# Nanobody designs against the Desulfurella ATP synthase epsilon chain

The target was the ATP synthase epsilon chain from Desulfurella.

Target sequence: MEKINCTIVTPEKLIVSKEVDQVIAPGIVGEFGVLPNHVPFISILDVGVVKLFYDNLQDKYVVAGGYLEFDNNVANILCDEVFTKDNVTKEEANKALSELESKLNEEKPNTSEYENINKDLLKYKYILNVLFEGEK

Starting nanobody, numbered sequentially rather than by an antibody scheme: QWQLVESGGGLVQAGGSLRLSCTASGFTFSRNLMGWYRQTAGNEREWVAFILASGITIYADSVKGRFTISRDNAKNTVYLQMNSLKPEDTAVYYCATVDRSGPSSFSWGQGTPVTVSS

The two are predicted to dock like this:
Amino acid sequence: MEKINCTIVTPEKLIVSKEVDQVIAPGIVGEFGVLPNHVPFISILDVGVVKLFYDNLQDKYVVAGGYLEFDNNVANILCDEVFTKDNVTKEEANKALSELESKLNEEKPNTSEYENINKDLLKYKYILNVLFEGEK
Amino acid sequence: QWQLVESGGGLVQAGGSLRLSCTASGFTFSRNLMGWYRQTAGNEREWVAFILASGITIYADSVKGRFTISRDNAKNTVYLQMNSLKPEDTAVYYCATVDRSGPSSFSWGQGTPVTVSS
């Protein structure tokens, strides 16, 4: 079976580089999947979850915007931020969420600041629900 | 045998320009994202710019509008055109890519020093 060479990188560091069977990513018009030998394409990524499937296993990465490019079984994913269980704690995410909710209550809807706060809120909701679901 | 070789560094006065080059061998250049980082003494390497295999570019805020990353896949070369240079741009500049032949890591060149004098 052919594999996809998948790389996830942020400006700060390399997050992962491995061979996978499938990539699931959060496109701006909806979640999409990539299998080996998919036609070449580029997609803008929204806040959401990148999932890598390999050897009957699954890894999940919360991403905060970015790009995915695919060609000839190479997937390059460049994100502004990427979160895993190893680089954020549930406590940190809960604290950030609470602070952002307070800030949102102080802002007027339909401003760029309000929308930026909402994007950050959604990011931390994904962190809690995807990376820390069912944990105390 | 993945290799990256930077060149083009030197001494330049503030407001001047330099063009850095990085030539790659030992991997499929056209499929790799390429990047530039820089480092001053005693500090961690700082990201400068990336270019995706498709040609999409992104830049650190500190260089946006002054630096341009580009690539020539026929020559296996990535460039960094640095304009309107400032003393704060003084650093050793490294190009980088992902090493796909081993454990997940960046592959780096030896670096090319850039000094911007006032």

Every structure and outcome here came from computational prediction, and none was measured in an experiment.

## Design 1: Ser104 to Tyr

Ser104, in the binder's CDR3 loop, hydrogen-bonded to the backbone of target Ser17. With Tyr in its place, predicted affinity fell, and the starting sequence remained the working design. The variant could not be placed reliably on the target, so contacts offered no explanation, though the ring may have been too bulky.

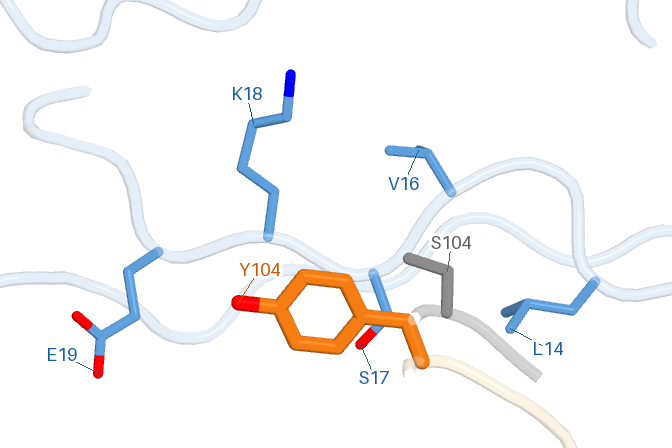
Ser104 to Tyr, with the old side chain in gray, the new one in orange, and target residues including Leu14, Val16 and Ser17 in blue. Here and below, any dashes link polar atoms that lie close in one sampled model; the text goes by what most predictions agree on, which may be fewer bonds.

## Design 2: Leu52 to Ala

Leu52 in CDR2 lay against target Tyr67, Glu69 and Leu78. Shortening it to Ala was predicted to be deleterious, and Leu stayed. No dependable binding arrangement emerged, but a methyl group probably could not cover the surface that Leu had buried.

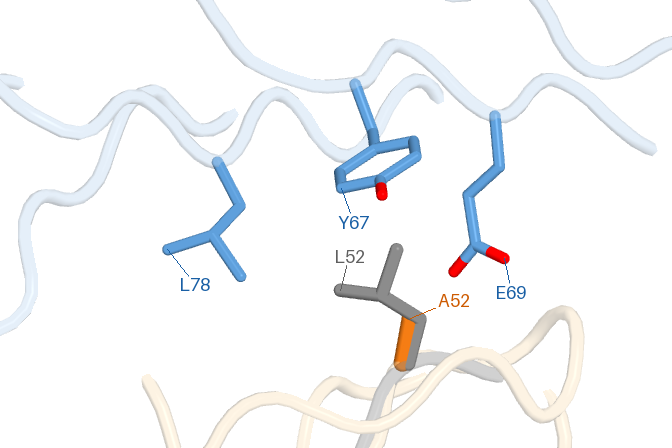
Leu52 to Ala, overlaid on the earlier design's pose beside target Tyr67, Glu69 and Leu78.

## Design 3: Ser105 to Glu

Ser105 in CDR3 only grazed target Leu14. When it became Glu, the modelled interaction got much stronger, and this became the working design.

Glu105 was just as marginal at the interface, although binder Leu33 gained contact with target Val9. The contacts did not account for so large an effect. A shift in loop conformation or longer-range attraction to a positive group, such as target Lys13, may have contributed.

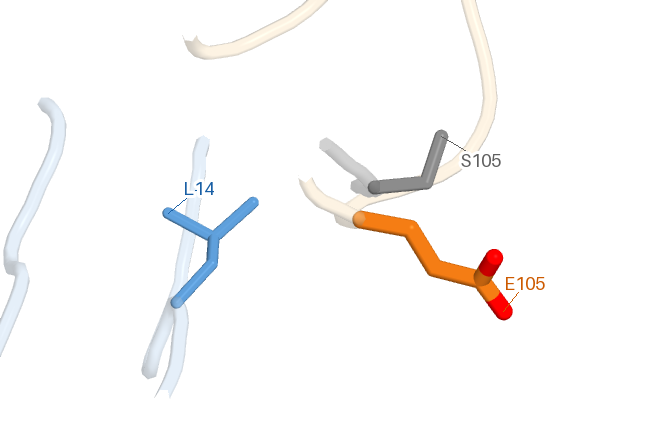
Ser105 to Glu, shown with target Leu14.

## Design 4: Val98 to Ile

Val98 in CDR3 rested on target Thr7 and Leu14. Predicted affinity was lower with Ile, and the change was dropped. Ile touched the same residues, while binder Leu33 lost its contact with target Val9. The extra carbon may have disturbed neighboring side chains without reaching anything new.

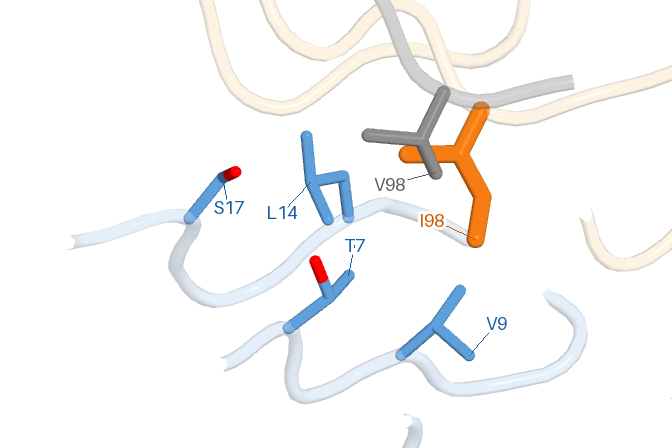
Val98 to Ile among target Thr7, Val9, Leu14 and Ser17.

## Design 5: Ser104 to Leu

Binder Ser104, still hydrogen-bonded to the backbone of target Ser17, was changed to Leu. Predicted affinity rose, and Leu104 joined Glu105 in the working design.

Leu lay along the target strand formed by Leu14, Ile15, Val16 and Ser17. Burying this largely hydrophobic stretch apparently outweighed losing the serine's hydrogen bond. Target Thr7 also lost its contact with binder Val98 and a hydrogen bond from binder Arg100.

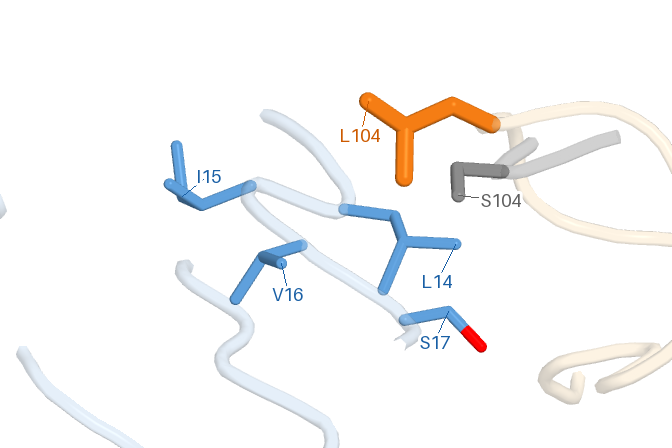
Ser104 to Leu beside target Leu14, Ile15, Val16 and Ser17.

## Design 6: Ser54 to Leu

Ser54 in CDR2 touched target Ile42 and hydrogen-bonded to target Glu69 through both backbone and side chain. The change to Leu was computed to be unfavorable and was not kept.

Leu retained the backbone bond and contacted target Ile42, Glu69 and Asp71, while binder Val98 regained target Thr7. The likely cost was replacing a hydroxyl that satisfied a carboxylate with a nonpolar group beside acidic residues.

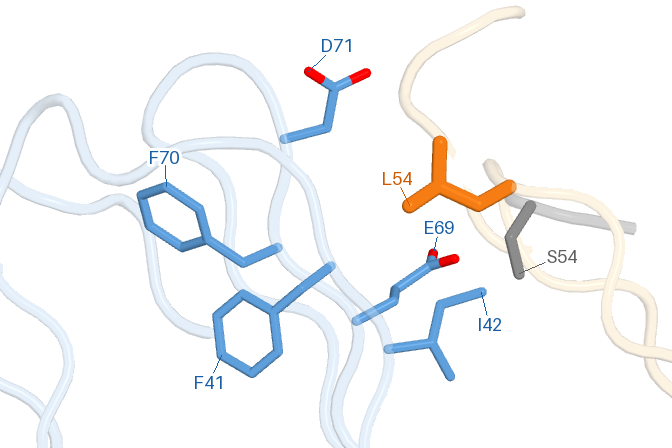
Ser54 to Leu near target Ile42, Glu69 and Asp71.

## Design 7: Arg31 to Leu

Arg31 in CDR1 leaned on target Asn72 and Val74, and its backbone hydrogen-bonded to target Asn76. Leu was predicted to be beneficial here and was carried into the working design. It preserved those interactions and added contact with target Asp71. A compact hydrophobic side chain may have fitted against Val74 better than the long, flexible Arg.

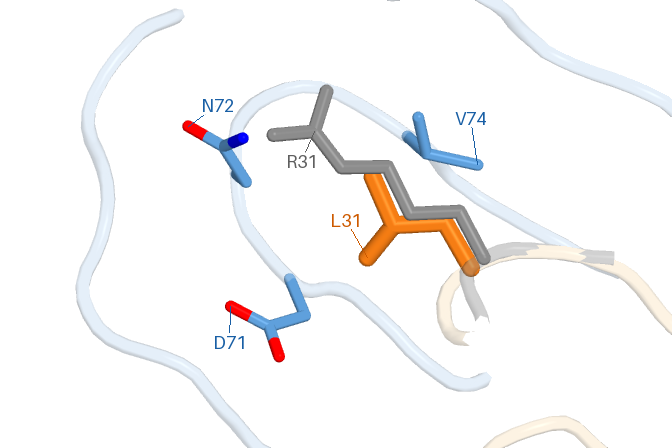
Arg31 to Leu with target Asp71, Asn72 and Val74.

## Design 8: Leu33 to Tyr

Leu33 in CDR1 made only glancing contact with target Val9, Asn76 and Leu78. With Tyr there, the modelled interaction got weaker, so Leu was retained.

Tyr hydrogen-bonded to target Thr7 and pressed against Val9 and Asn76. Binder Ile58 reached target Tyr67 and binder Arg100 hydrogen-bonded to target Asn5, but binder Phe50 lost target Thr10. Accommodating the ring may have shifted the interface at a cost the new bonds did not repay.

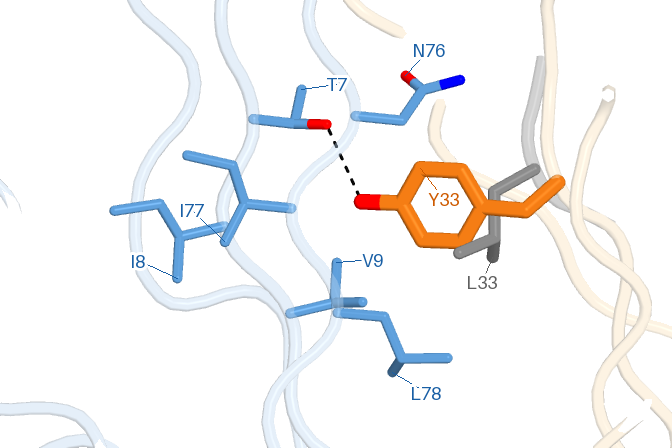
Leu33 to Tyr among target Thr7, Val9, Asn76 and Leu78.

## Design 9: Leu104 to Val

Binder Leu104 spanned target Leu14 through Ser17. Substituting Val was predicted to be neutral, and the working design kept Leu. Val contacted only Leu14 and Val16, which suggested that an aliphatic group against these hydrophobic residues supplied most of the benefit.

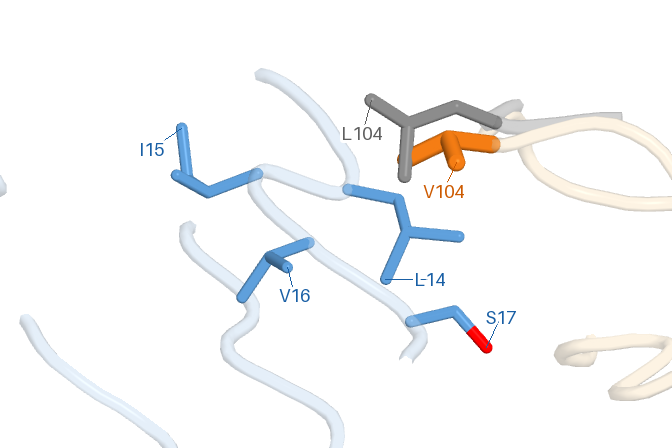
Leu104 to Val alongside target Leu14 through Ser17.

## Design 10: Ile58 to Phe

Ile58 in CDR2 sat against target Leu78. Predicted affinity was about the same with Phe, and Ile stayed. The ring reached target Tyr67 as well as Leu78, so the site seemed to have room for a larger hydrophobic group without rewarding it.

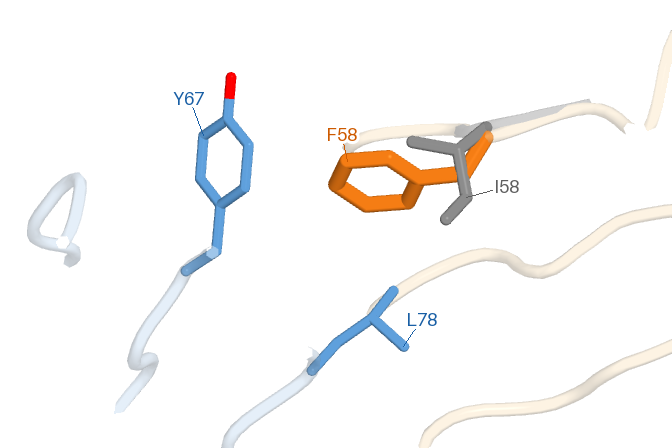
Ile58 to Phe next to target Tyr67 and Leu78.

## Design 11: Leu104 to Pro

Binder Leu104, lying along target Leu14 through Ser17, was changed to Pro. Predicted affinity fell sharply, and the change was discarded.

Pro touched target Leu14 and Val16. Binder Leu33 gained contact with target Asn76 and binder Arg100 hydrogen-bonded to target Thr7, while binder Phe50 lost target Thr10. Val had touched the same residues as Pro without penalty, so the likelier cause was proline's constrained backbone or missing amide hydrogen altering CDR3.

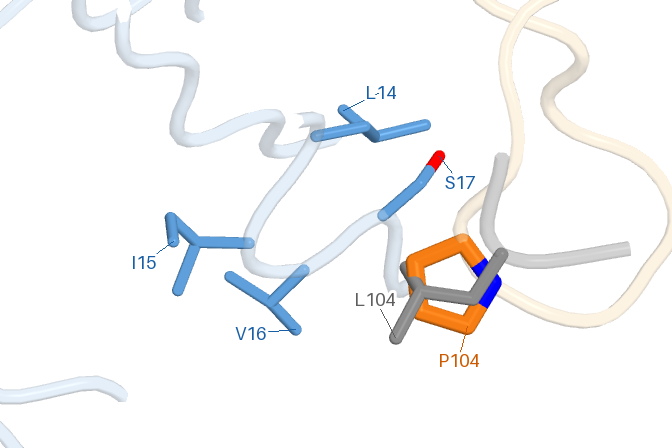
Leu104 to Pro with target Leu14, Ile15, Val16 and Ser17.

## Design 12: Leu33 to Phe

Binder Leu33 lightly brushed target Val9, Asn76 and Leu78. Replacing it with Phe was computed to be unfavorable, leaving the working design unchanged. Phe settled against Val9, and binder Phe50 lost target Thr10, as it had with Tyr33. The shared result pointed to ring bulk as the probable problem.

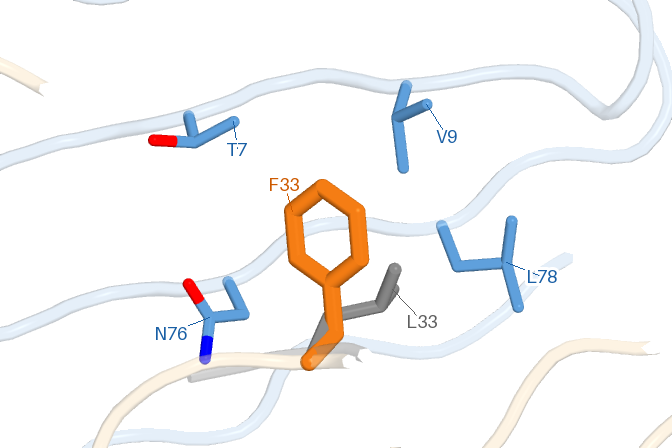
Leu33 to Phe near target Thr7, Val9, Asn76 and Leu78.

## Design 13: Glu105 to Val

Binder Glu105 had only a faint contact with target Leu14. On changing it to Val, the modelled interaction got much weaker, and Glu was kept.

Val likewise skimmed Leu14, but binder Phe50 lost target Thr10 and binder Arg100 lost target Asn5. Direct contacts again explained little. Glu's advantage over both Ser and Val was consistent with a role for its charge or its effect on loop shape.

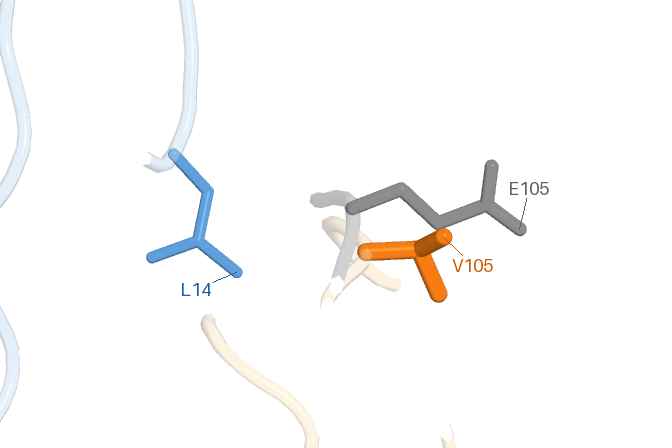
Glu105 to Val beside target Leu14.

## Design 14: Leu104 to Phe

Binder Leu104, covering target Leu14 through Ser17, was changed to Phe. Predicted affinity was lower, so Leu remained.

Phe touched Val16 and Ser17 but gave up Leu14 and Ile15. Binder Leu33 gained target Asn76, while binder Phe50 and Arg100 lost target Thr10 and Asn5, respectively. Together with the Tyr result, this suggested that aromatic rings fitted the strand poorly.

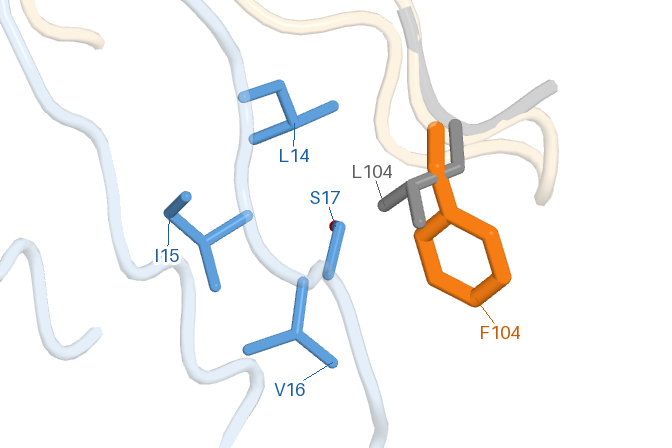
Leu104 to Phe alongside target Leu14 through Ser17.

## Design 15: Ala53 to Leu

Ala53 in CDR2 hydrogen-bonded through its backbone to target Glu69. Leu at this position was predicted to be strongly deleterious and was not adopted.

Leu kept that bond and pressed on Glu69, and binder Ile58 reached target Tyr67. However, binder Leu31 lost its backbone bond to target Asn76, and binder Phe50 and Ser54 lost target Thr10 and Ile42, respectively. The larger side chain probably wedged CDR1 and CDR2 out of position.

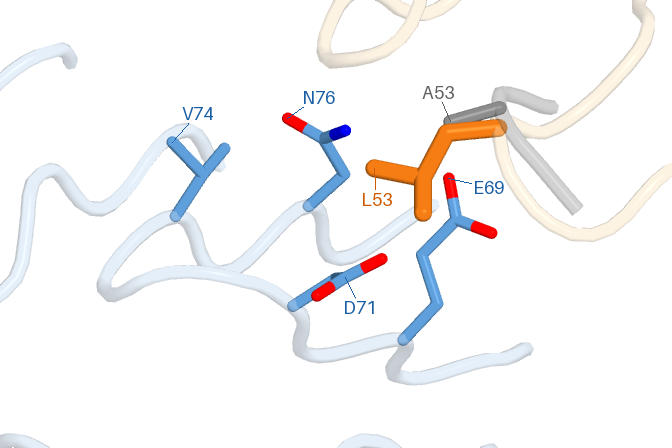
Ala53 to Leu among target Glu69, Asp71, Val74 and Asn76.

## Arg31 to Leu, Ser104 to Leu and Ser105 to Glu together

The best design combined these changes. Its predicted affinity was much higher than that of the starting nanobody, and its interface was modelled with confidence.

Final sequence: QWQLVESGGGLVQAGGSLRLSCTASGFTFSLNLMGWYRQTAGNEREWVAFILASGITIYADSVKGRFTISRDNAKNTVYLQMNSLKPEDTAVYYCATVDRSGPLEFSWGQGTPVTVSS

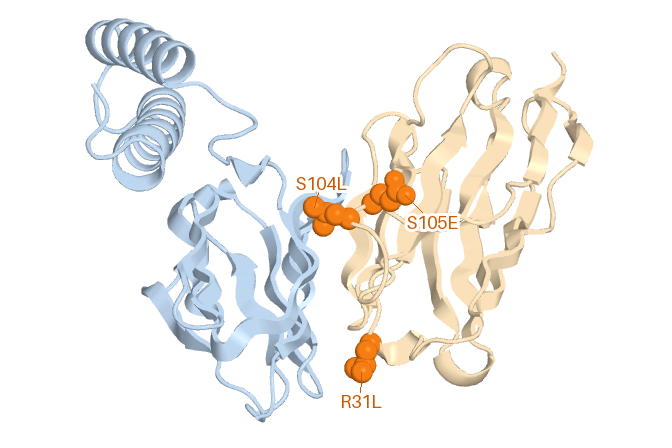
The final complex, with the target in pale blue, the binder in pale orange, and the changed side chains Leu31, Leu104 and Glu105 as orange spheres.

## What the predictions favored

The predictions favored a largely hydrophobic binding face with specific polar anchors. Binder Tyr37, Trp47 and Phe50 surrounded target Pro11, with Tyr37 hydrogen-bonding to its backbone. Binder Leu52, Ile56 and Ile58 covered the target patch of Ile42, Tyr67 and Leu78, and binder Val98 and Phe106 met target Leu14. Of these binder positions, only 52, 58 and 98 were varied: Leu was preferred to Ala at 52, Val to Ile at 98, and Ile and Phe were comparable at 58.

Facing target Glu69, the models favored a small residue at binder position 53 and a hydrogen-bonding Ser at 54. They also favored Leu at 31 against target Val74, Leu or Val at 104 against target Leu14 and Val16, and Glu at 105 despite its minimal direct contact.

The predictions argued against aromatic rings at binder positions 33 and 104, Leu at 54, and especially Leu at 53, Pro at 104 and Val at 105. Added contacts alone were a poor guide, since larger side chains often gained them while interactions elsewhere were lost.